Side-chain requirements of a minibinder against an H-type lectin domain

A phenylalanine on a helix of the target presents its aromatic ring beside a short run of β-strand, at a site bordered by polar and charged side chains. The target is an H-type lectin domain-containing protein from Roseateles, and the sequence used may represent a single domain of it. All structures and binding outcomes described here are predictions, with no affinity measurements behind them.

Target sequence: MKRMQRTAKAVSRRSSRAARAMLIGMLAMASLGSQTALAAAGDTGPVYLQSVGVLAVADGGHLAGNMEIEVRGGFTLPPGVVCDTRYITTLQATDADLRMFTLLTAAHLKGKSVRLRITDDPARRAFIGRCSLMWVGVDP

Starting minibinder, 93 residues: MRESPIVVLVRFPGPVSREALRALRRVAELVRAAGDPNLSLRIEIDPDKLGEIPDDLPPDVTLVPNRSIREFGRANAERFGASSFLHVRREDA

In silico complex, binder last:
Amino acid sequence: MKRMQRTAKAVSRRSSRAARAMLIGMLAMASLGSQTALAAAGDTGPVYLQSVGVLAVADGGHLAGNMEIEVRGGFTLPPGVVCDTRYITTLQATDADLRMFTLLTAAHLKGKSVRLRITDDPARRAFIGRCSLMWVGVDP
Amino acid sequence: MRESPIVVLVRFPGPVSREALRALRRVAELVRAAGDPNLSLRIEIDPDKLGEIPDDLPPDVTLVPNRSIREFGRANAERFGASSFLHVRREDA
């Protein structure tokens, strides 16, 4: 009559090893998927501005307060960055203190070249197909 | 010696908004901070929108009513997707 066998410890041990191996494999696959993220950033080198502007109200796919610059003659995309090569559009919230707007306006008024760090990160996107500013430097 | 005046011209064809006014005030601060007696700021605006401009703008800002500003704004919105631009020109150069 009756002999109950408990193999739960042995099964649990084997399951833990298999689960760890599968988890490591899943983490590797998830890591590879994360490595294909679409965001990139880079520097344009020295450029001159054609225009600097701020949008008063939402219009044409822009948000109110969007800052837009047009690069005279366009710019060369930095490695890995994919966006339009003439216009760079930046959310008001990204330049809430108008620091980049001020530097760009000052450079434009004086005819000085600027250096721009731009990104195609969707989280920073202000207008479809355009990069957004991360950094502005004014040349002497 | 008298140099040709430099007019910072802001054309303001769009509605008056908080964002546009903040940008305009920053331009006024920049012109004042330059300290250049030959540099002045002029703002071209639709006459119908003059009452929407706050009274607290710096006294050296010149508002210029321009009845054609809507036509300018429409043309620029089609080209640039923006309703306000800073435009530097040198008058009497």
């Amino acid at each position: 009559m009756k002999r109950m066998q408990r193999t739960a410890k042995a099964v649990s041990r084997r399951s833990s090893r298999a689960a760890r191996a599968m988890l490591i494999g899943m983490l590797a696959m998830a890591s590879l998927g994360s490595q294909t993220a679409l965001a990139a950033a880079g520097d344009t080198g020295p450029v001159y501005l054609q225009s600097v502007g701020v949008l008063a109200v939402a219009d044409g796919g822009h948000l109110a307060g969007n800052m837009e610059i047009e690069v005279r003659g366009g710019f060369t995309l930095p490695p890995g960055v994919v966006c339009d090569t003439r216009y760079i559009t930046t959310l008001q919230a990204t330049d809430a203190d108008l620091r980049m707007f001020t530097l760009l306006t000052a450079a434009h008024l004086k005819g000085k070249s600027v250096r721009l760090r731009i990104t195609d990160d969707p989280a920073r996107r202000a207008f479809i197909g355009r990069c957004s500013l991360m950094w502005v430097g004014v040349d002497p | 010696m008298r140099e040709s005046p430099i007019v910072v011209l802001v054309r303001f064809p769009g509605p008056v908004s908080r964002e546009a006014l903040r940008a305009l005030r920053r331009v006024a601060e920049l012109v004042r901070a330059a300290g250049d007696p030959n540099l002045s700021l002029r703002i071209e605006i639709d006459p119908d929108k003059l009452g929407e401009i706050p009274d607290d703008l710096p006294p050296d800002v010149t508002l210029v009513p321009n009845r054609s500003i809507r036509e300018f704004g429409r043309a620029n919105a089609e080209r640039f997707g923006a309703s306000s631009f800073l435009h530097v020109r040198r008058e009497d150069a």

In the starting model, the binder's first helix lies across target Phe101 and its neighbours, while the binder's fourth strand pairs with the target strand at Val52. Each round makes one or two substitutions in the binder and is compared with the parent sequence, meaning the best design up to that point.

The first round combines Val27→Ser and Ala82→Ser, and the variant underperforms severely in silico. Val27, in the first helix, packs against target Phe101, whereas Ala82, in a loop, only grazes target Leu55 and Glu68. The variant has no reliable docked model. Replacing a nonpolar partner of the aromatic ring with a small hydroxyl group is a plausible cause, although the two substitutions cannot be separated.

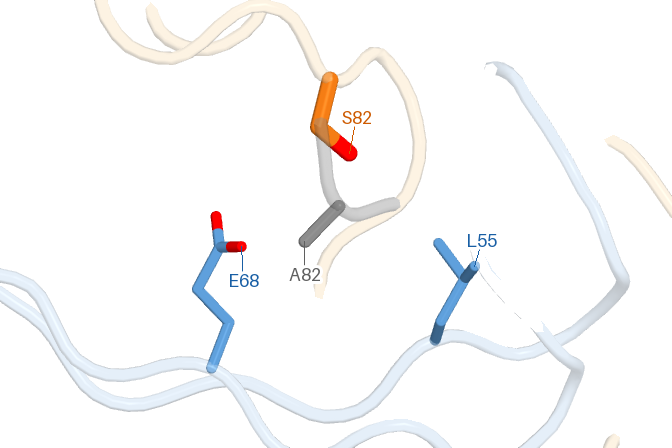
Ala82→Ser near target Leu55 and Glu68, with the variant laid onto the earlier pose and the old side chain in gray, the new in orange and target residues in blue. Only one of the repeated predictions is pictured each time, with dashes for its possible hydrogen bonds; the description keeps to bonds found in a majority of the models.

Val8→Ile with Leu30→Ala is predicted to be strongly deleterious. In the parent sequence, Val8 of the first strand rests on target Leu109, and Leu30 of the first helix covers target Thr102 and Ala106. No dependable pose emerges. Alanine is probably too short to span the gap between the helices, but the added bulk at position 8 may also contribute.

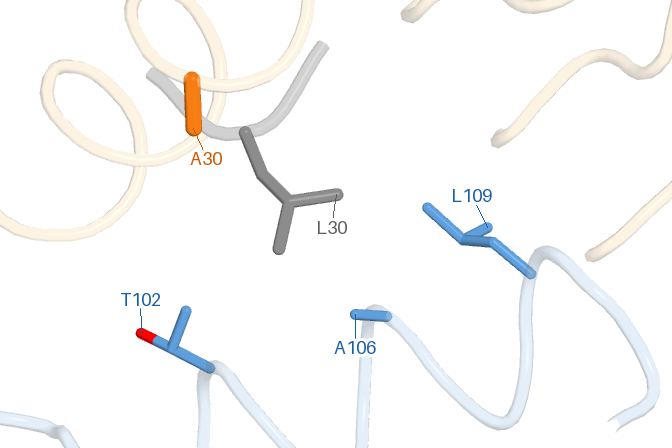
Leu30→Ala near target Thr102, Ala106 and Leu109, with the variant laid onto the earlier pose.

Round three pairs Phe80→Ile with Leu86→Tyr and underperforms by a wide margin. Phe80, in the third helix, lies against target Tyr87. Leu86 hydrogen-bonds through its backbone to target Val52 and packs its side chain on target Thr105. The variant cannot be placed with confidence, perhaps because isoleucine gives up the aromatic contact or because tyrosine crowds the strand pairing.

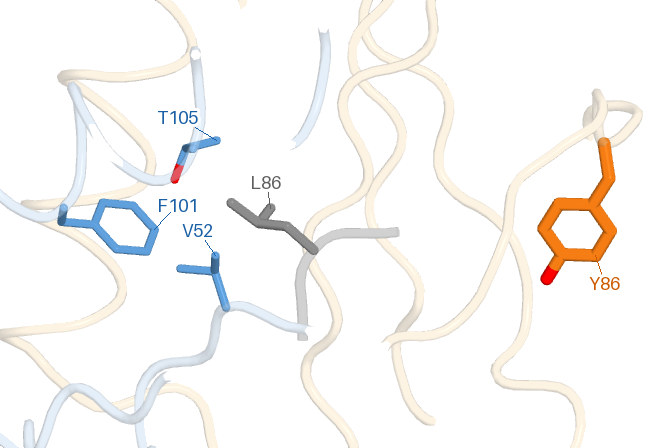
Leu86→Tyr near target Val52, Phe101 and Thr105, with the variant laid onto the earlier pose.

For Ala77→Gly and Leu86→Asp, the prediction is strongly deleterious, and the binding mode is again unresolved. Ala77 makes only marginal contact with target Asp59, although glycine could loosen the third helix in which it sits. Aspartate at position 86 would put a charge where leucine meets target Thr105. Together with the tyrosine variant, this suggests a preference for a medium-sized nonpolar residue, though neither change is tested alone.

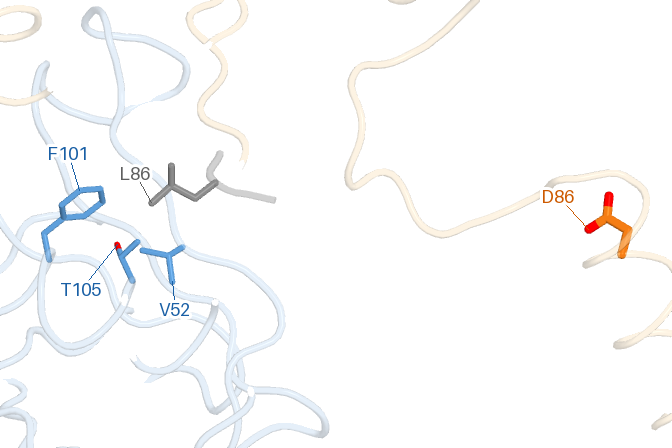
Leu86→Asp near target Val52, Phe101 and Thr105, with the variant laid onto the earlier pose.

Val8→Ile by itself underperforms in silico. The parent's valine packs on target Leu109, and adding a single methylene group leaves no trustworthy model of the complex. Space here may be tight, but the contacts do not establish why. The larger loss in round two therefore cannot be assigned wholly to Leu30→Ala.

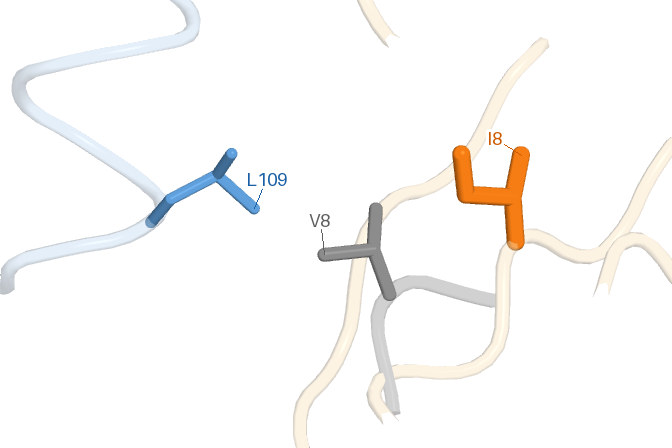
Val8→Ile beside target Leu109, with the variant laid onto the earlier pose.

Round six introduces Ala23→Val, which is predicted to be beneficial. Alanine at this first-helix position contacts target Val54 and Phe101; valine keeps both and also reaches target Leu98. Its branched side chain probably fills this hydrophobic recess more completely. Elsewhere, binder Ala82 settles onto target Leu55, while binder Arg26 and Leu30 lose their packing on target Thr102 and Ala106, respectively. The variant becomes the parent sequence. In its model the fourth strand also sits differently, with binder Leu86 now paired to target Val54.

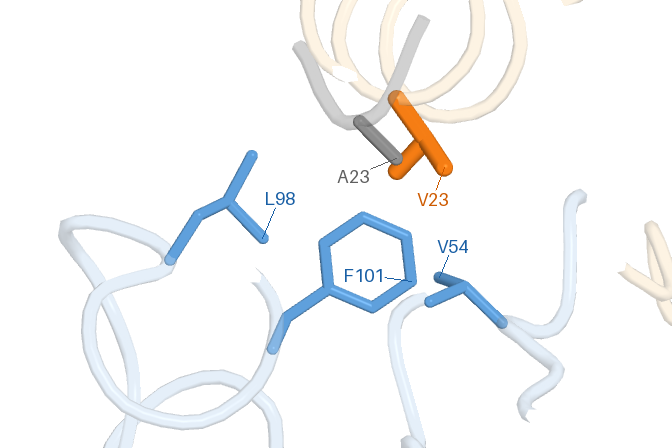
Ala23→Val with target Val54, Leu98 and Phe101.

Arg90→His underperforms this parent in silico. The arginine, on the fourth strand, hydrogen-bonds to the backbone of target Leu109, whereas histidine makes no persistent contact and is presumably too short. Binder Leu39 and Val88 gain packing on target Leu109 and His108, but binder Pro15 and Ser17 lose their hold on target Val57 and Ala56, suggesting that the whole binder shifts.

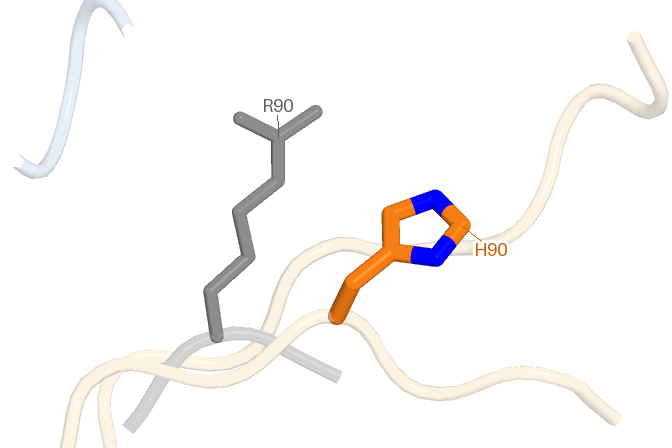
Arg90→His, with the old binder laid onto the new pose and no target residue close enough to be drawn.

The combination of Pro15→Arg and Phe85→His is predicted to be deleterious. Pro15, in a loop, packs on target Val57, which arginine merely brushes. Phe85, on the fourth strand, lies across target Gly53, Val54, Leu55, His62 and Glu68, and histidine retains only Leu55. Binder Phe80 also loses its packing on target Tyr87. The smaller, more polar ring appears to cover this surface poorly, though the loss of proline may share responsibility.

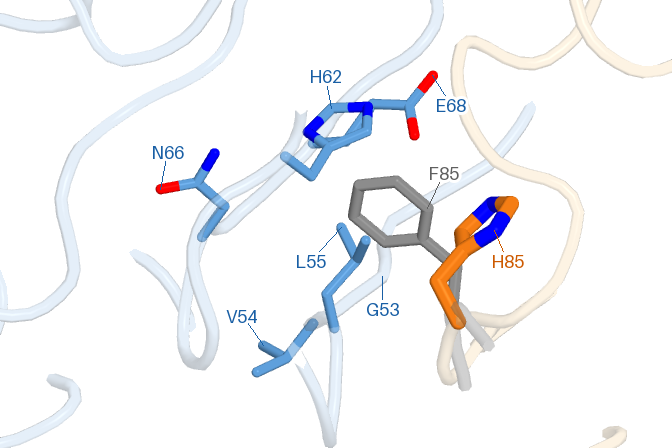
Phe85→His with target Gly53, Val54, Leu55, His62 and Glu68.

In round nine, Arg22→Glu and Phe85→Leu underperform heavily and yield no credible pose. Arg22, in the first helix, hydrogen-bonds to the backbone of target Ala96 and packs on target Leu98. Glutamate cannot donate that bond, and leucine lacks the broad, flat face of Phe85. Either deficiency could account for the result.

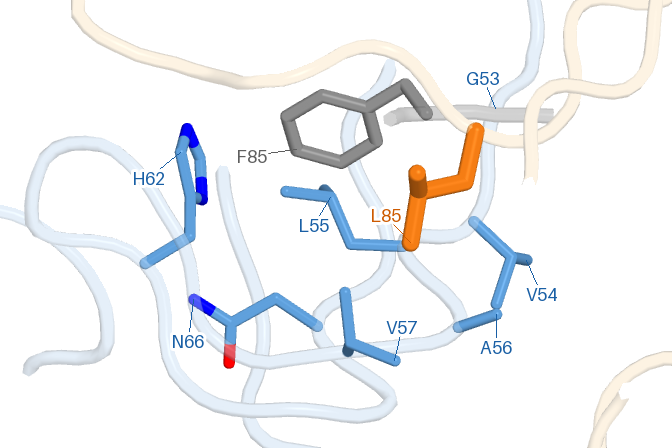
Phe85→Leu near target Gly53, Val54, Leu55 and His62.

Arg79→Phe with Leu86→Tyr is predicted to be strongly deleterious. Arg79, in the third helix, hydrogen-bonds to target Tyr87 but sits near the like charge of target Arg86. Phenylalanine would remove both the repulsion and the side chain's capacity for hydrogen bonding. With no reliable pose to inspect, the cause remains open, especially as tyrosine at binder position 86 has already accompanied a large loss.

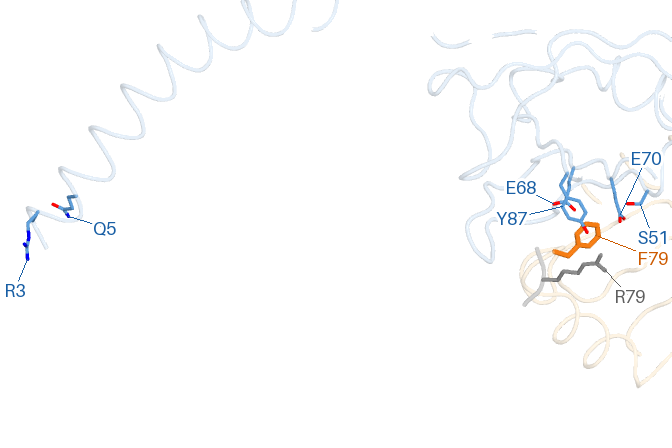
Arg79→Phe near target Ser51, Glu68, Glu70 and Tyr87.

Round eleven tests Leu30→Arg alone, and it underperforms drastically in silico. Leucine in the parent sequence packs on target Thr102 and Thr105, while the arginine variant has no well-defined docking position. A charged group between the helices would probably shed water without finding an opposite charge to compensate.

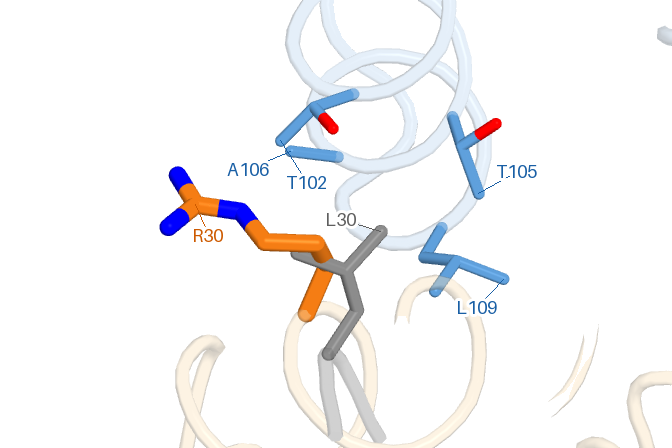
Leu30→Arg near target Thr102, Thr105, Ala106 and Leu109, with the variant laid onto the earlier pose.

Glu19→Ile and Phe80→Arg together outperform the parent by a wide margin in silico. In the first helix, Glu19 packs on target Gly65, and isoleucine extends that contact to target Ala64, a small nonpolar neighbour. Arg80 preserves the phenylalanine's packing on target Tyr87 and its backbone hydrogen bonds to target His62 and Arg130. It adds salt bridges to target Glu68 and Glu70 and a hydrogen bond to target Ser51. Arginine seems well suited to a site where an aromatic ring adjoins acidic groups, but its share of the gain is not isolated. Both substitutions are carried forward.

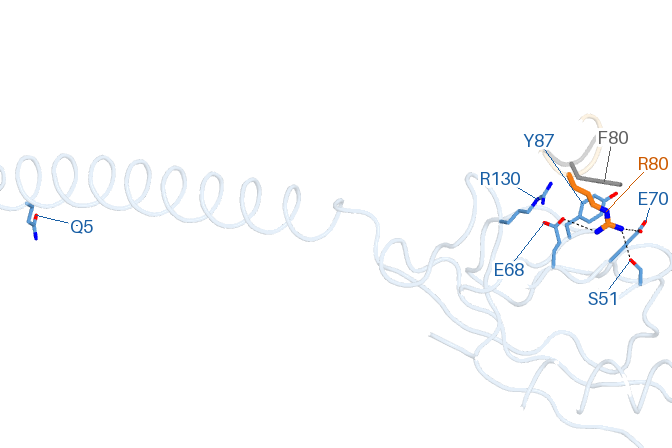
Phe80→Arg with target Ser51, Glu68, Glu70, Tyr87 and Arg130.

The prediction for Ser84→Tyr with Arg90→Ser is strongly deleterious. Ser84, in the loop before the fourth strand, forms a backbone hydrogen bond with target Ala56; tyrosine loses it and only skims target Val54 and Leu55. Arg90 packs on and hydrogen-bonds to target His108, whereas serine, like histidine before it, makes no lasting contact. Binder Phe85 also parts from target His62. The strand thus appears to be loosened at both ends.

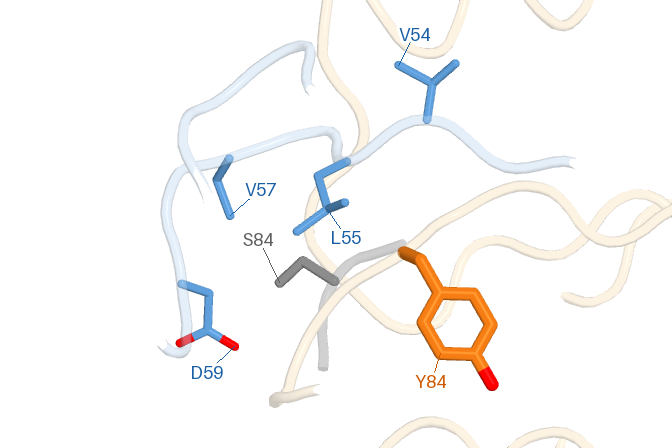
Ser84→Tyr near target Val54, Leu55, Val57 and Asp59.

Round fourteen joins Ala34→Leu to His87→Asn and is predicted to be beneficial. Ala34, in the first helix, has no steady partner, but leucine reaches target Leu109 and Lys110, plausibly extending the nonpolar contact between the helices. On the fourth strand, asparagine replaces a glancing histidine contact with a hydrogen bond to target Ser51. Binder Arg80 gives up its own bond to that serine and its salt bridge to target Glu70. Meanwhile, binder Asp36 gains a salt bridge to target Lys110, binder Arg26 bonds to the backbone of target Leu98, and binder Leu30 regains target Ala106. The pair enters the parent sequence, with the credit undivided between them.

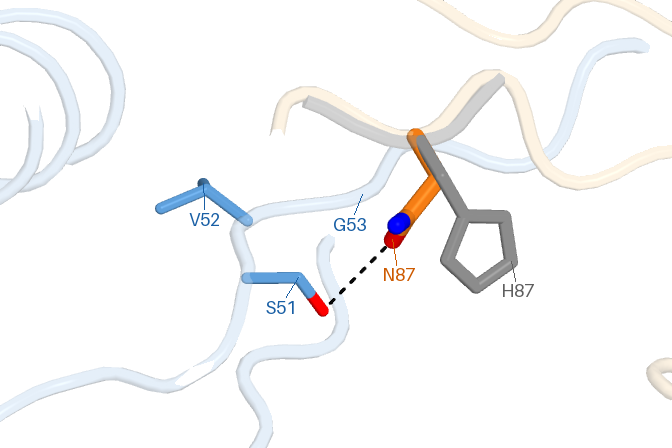
His87→Asn with target Ser51, Val52 and Gly53.

Val8→Met with Phe85→Tyr underperforms in silico. Methionine packs on target Leu109 as valine does. Tyrosine gains hydrogen bonds to target His62 and Glu68 but loses the phenylalanine's contact with target Val54, and binder Arg80 no longer bonds to the Glu68 backbone. Satisfying the hydroxyl may draw the ring away from its nonpolar seat, although the larger residue at position 8 could also carry a cost.

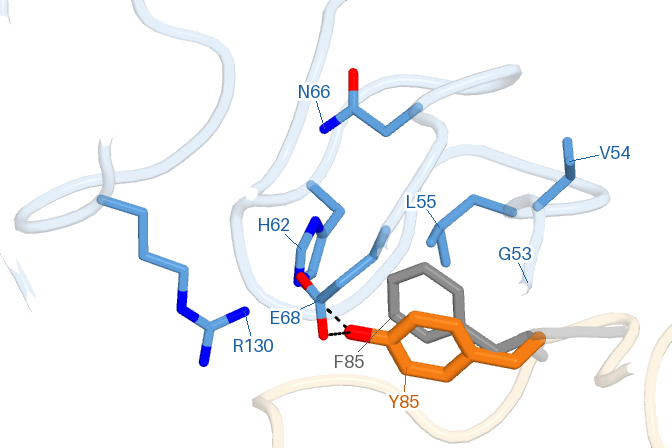
Phe85→Tyr with target Val54, Leu55, His62 and Glu68.

Leu30→Met is predicted to be neutral. Methionine reproduces the leucine's packing on target Thr102, Thr105 and Ala106, although the salt bridge from binder Asp36 to target Lys110 disappears. Set beside the alanine and arginine variants, this suggests that the position needs a fairly long, uncharged side chain and tolerates differences in shape. The parent sequence keeps leucine.

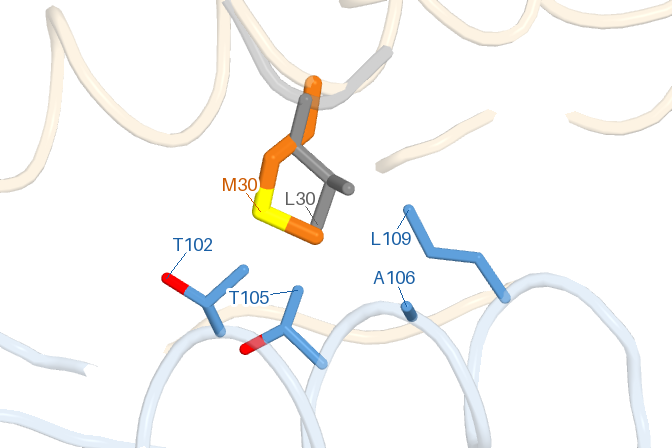
Leu30→Met with target Thr102, Thr105, Ala106 and Leu109.

In round seventeen, Leu34→Ala and Phe85→Tyr are predicted to be deleterious. Alanine forfeits the packing on target Leu109 and Lys110, and binder Arg26 loses its bonds to the backbone of target Asp97 and Leu98. Tyrosine again hydrogen-bonds to target His62 and Glu68 while leaving target Val54. Its new polar contacts do not yield a net gain in either pairing, but the individual costs remain unknown.

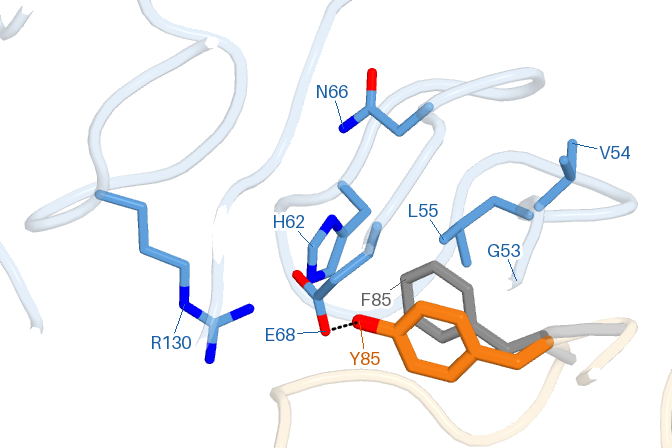
Phe85→Tyr with target Gly53, Val54, Leu55, His62 and Glu68.

Leu34→Ile with Gly81→Ser underperforms sharply in silico. Isoleucine, which branches closer to the backbone than leucine, makes only faint contact with target Leu109 and Lys110, and binder Arg90 loses its backbone bond to target His108. Gly81 lies in a loop that just touches target Asp59, Gly60, His62 and Phe127, and serine adds packing on Phe127. That gain may be outweighed by the shorter reach at position 34, or the loop may need the conformational freedom of glycine.

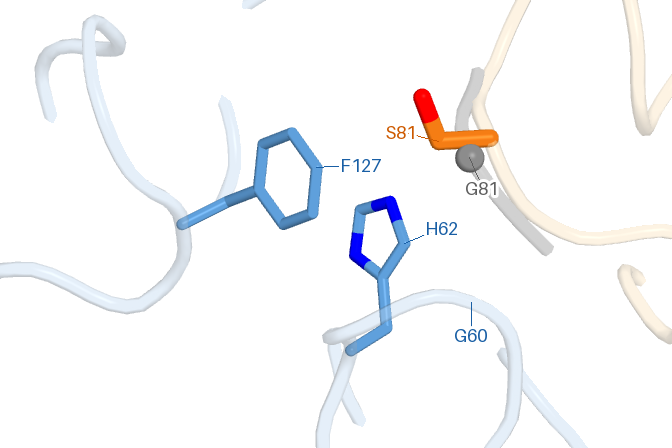
Gly81→Ser near target Gly60, His62 and Phe127.

Val27→Arg combined with Arg80→Leu is predicted to be strongly deleterious, and no convincing pose is found. The former places a large charged group where valine meets target Phe101. The latter removes the salt bridge to target Glu68 from a residue that also packs on target Tyr87. This agrees with the earlier losses involving serine at position 27 and isoleucine at position 80, although each of those also had a partner substitution.

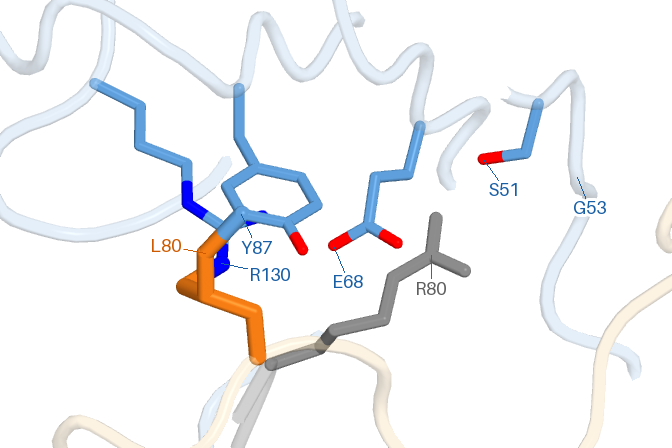
Arg80→Leu near target Ser51, Glu68, Tyr87 and Arg130.

The best design overall is that of round fourteen, which carries Glu19→Ile, Ala23→Val, Ala34→Leu, Phe80→Arg and His87→Asn. It greatly outperforms the starting design in silico, and its interface is modelled with confidence.

Final sequence: MRESPIVVLVRFPGPVSRIALRVLRRVAELVRALGDPNLSLRIEIDPDKLGEIPDDLPPDVTLVPNRSIREFGRANAERRGASSFLNVRREDA

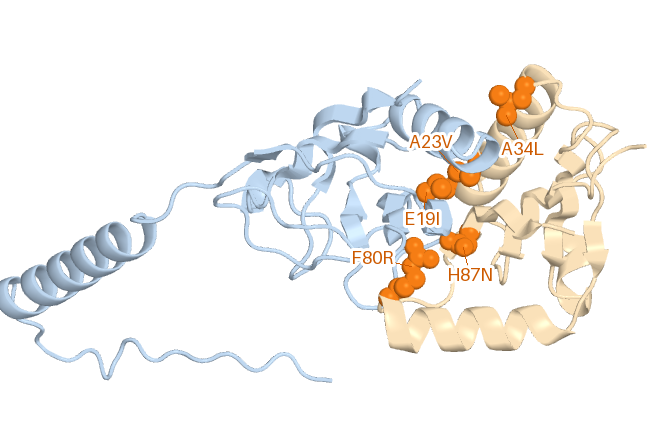
The whole final complex, with the target in pale blue, the binder in pale orange and side chains that differ from the start as orange spheres.

Against this target, the predictions favor a binder helix with a continuous nonpolar face: valines at positions 23 and 27 against target Phe101, leucine or methionine at 30 against target Thr102, Thr105 and Ala106, and leucine at 34 reaching target Leu109 and Lys110. Binder Ile19 extends this face to target Ala64 and Gly65, and binder Arg22 and Arg26 bond to the backbone of the target loop from Ala96 to Leu98. Alongside the helix, the models favor a strand paired through binder Ser84, Leu86 and Val88 with target Ala56, Val54 and Val52. That strand carries Phe85 over target Val54 and Leu55, Asn87 beside target Ser51, and a long Arg90 reaching target His108 and Leu109. Arginine at binder position 80 complements target Glu68 and Tyr87.

Single substitutions argue most directly against arginine at binder position 30, isoleucine at 8 and histidine at 90. Paired substitutions add less certain warnings against polar or charged residues at 27 and 86, aliphatic residues at 80, shorter reach at 34, bulk at 84, and histidine, leucine or tyrosine in place of Phe85.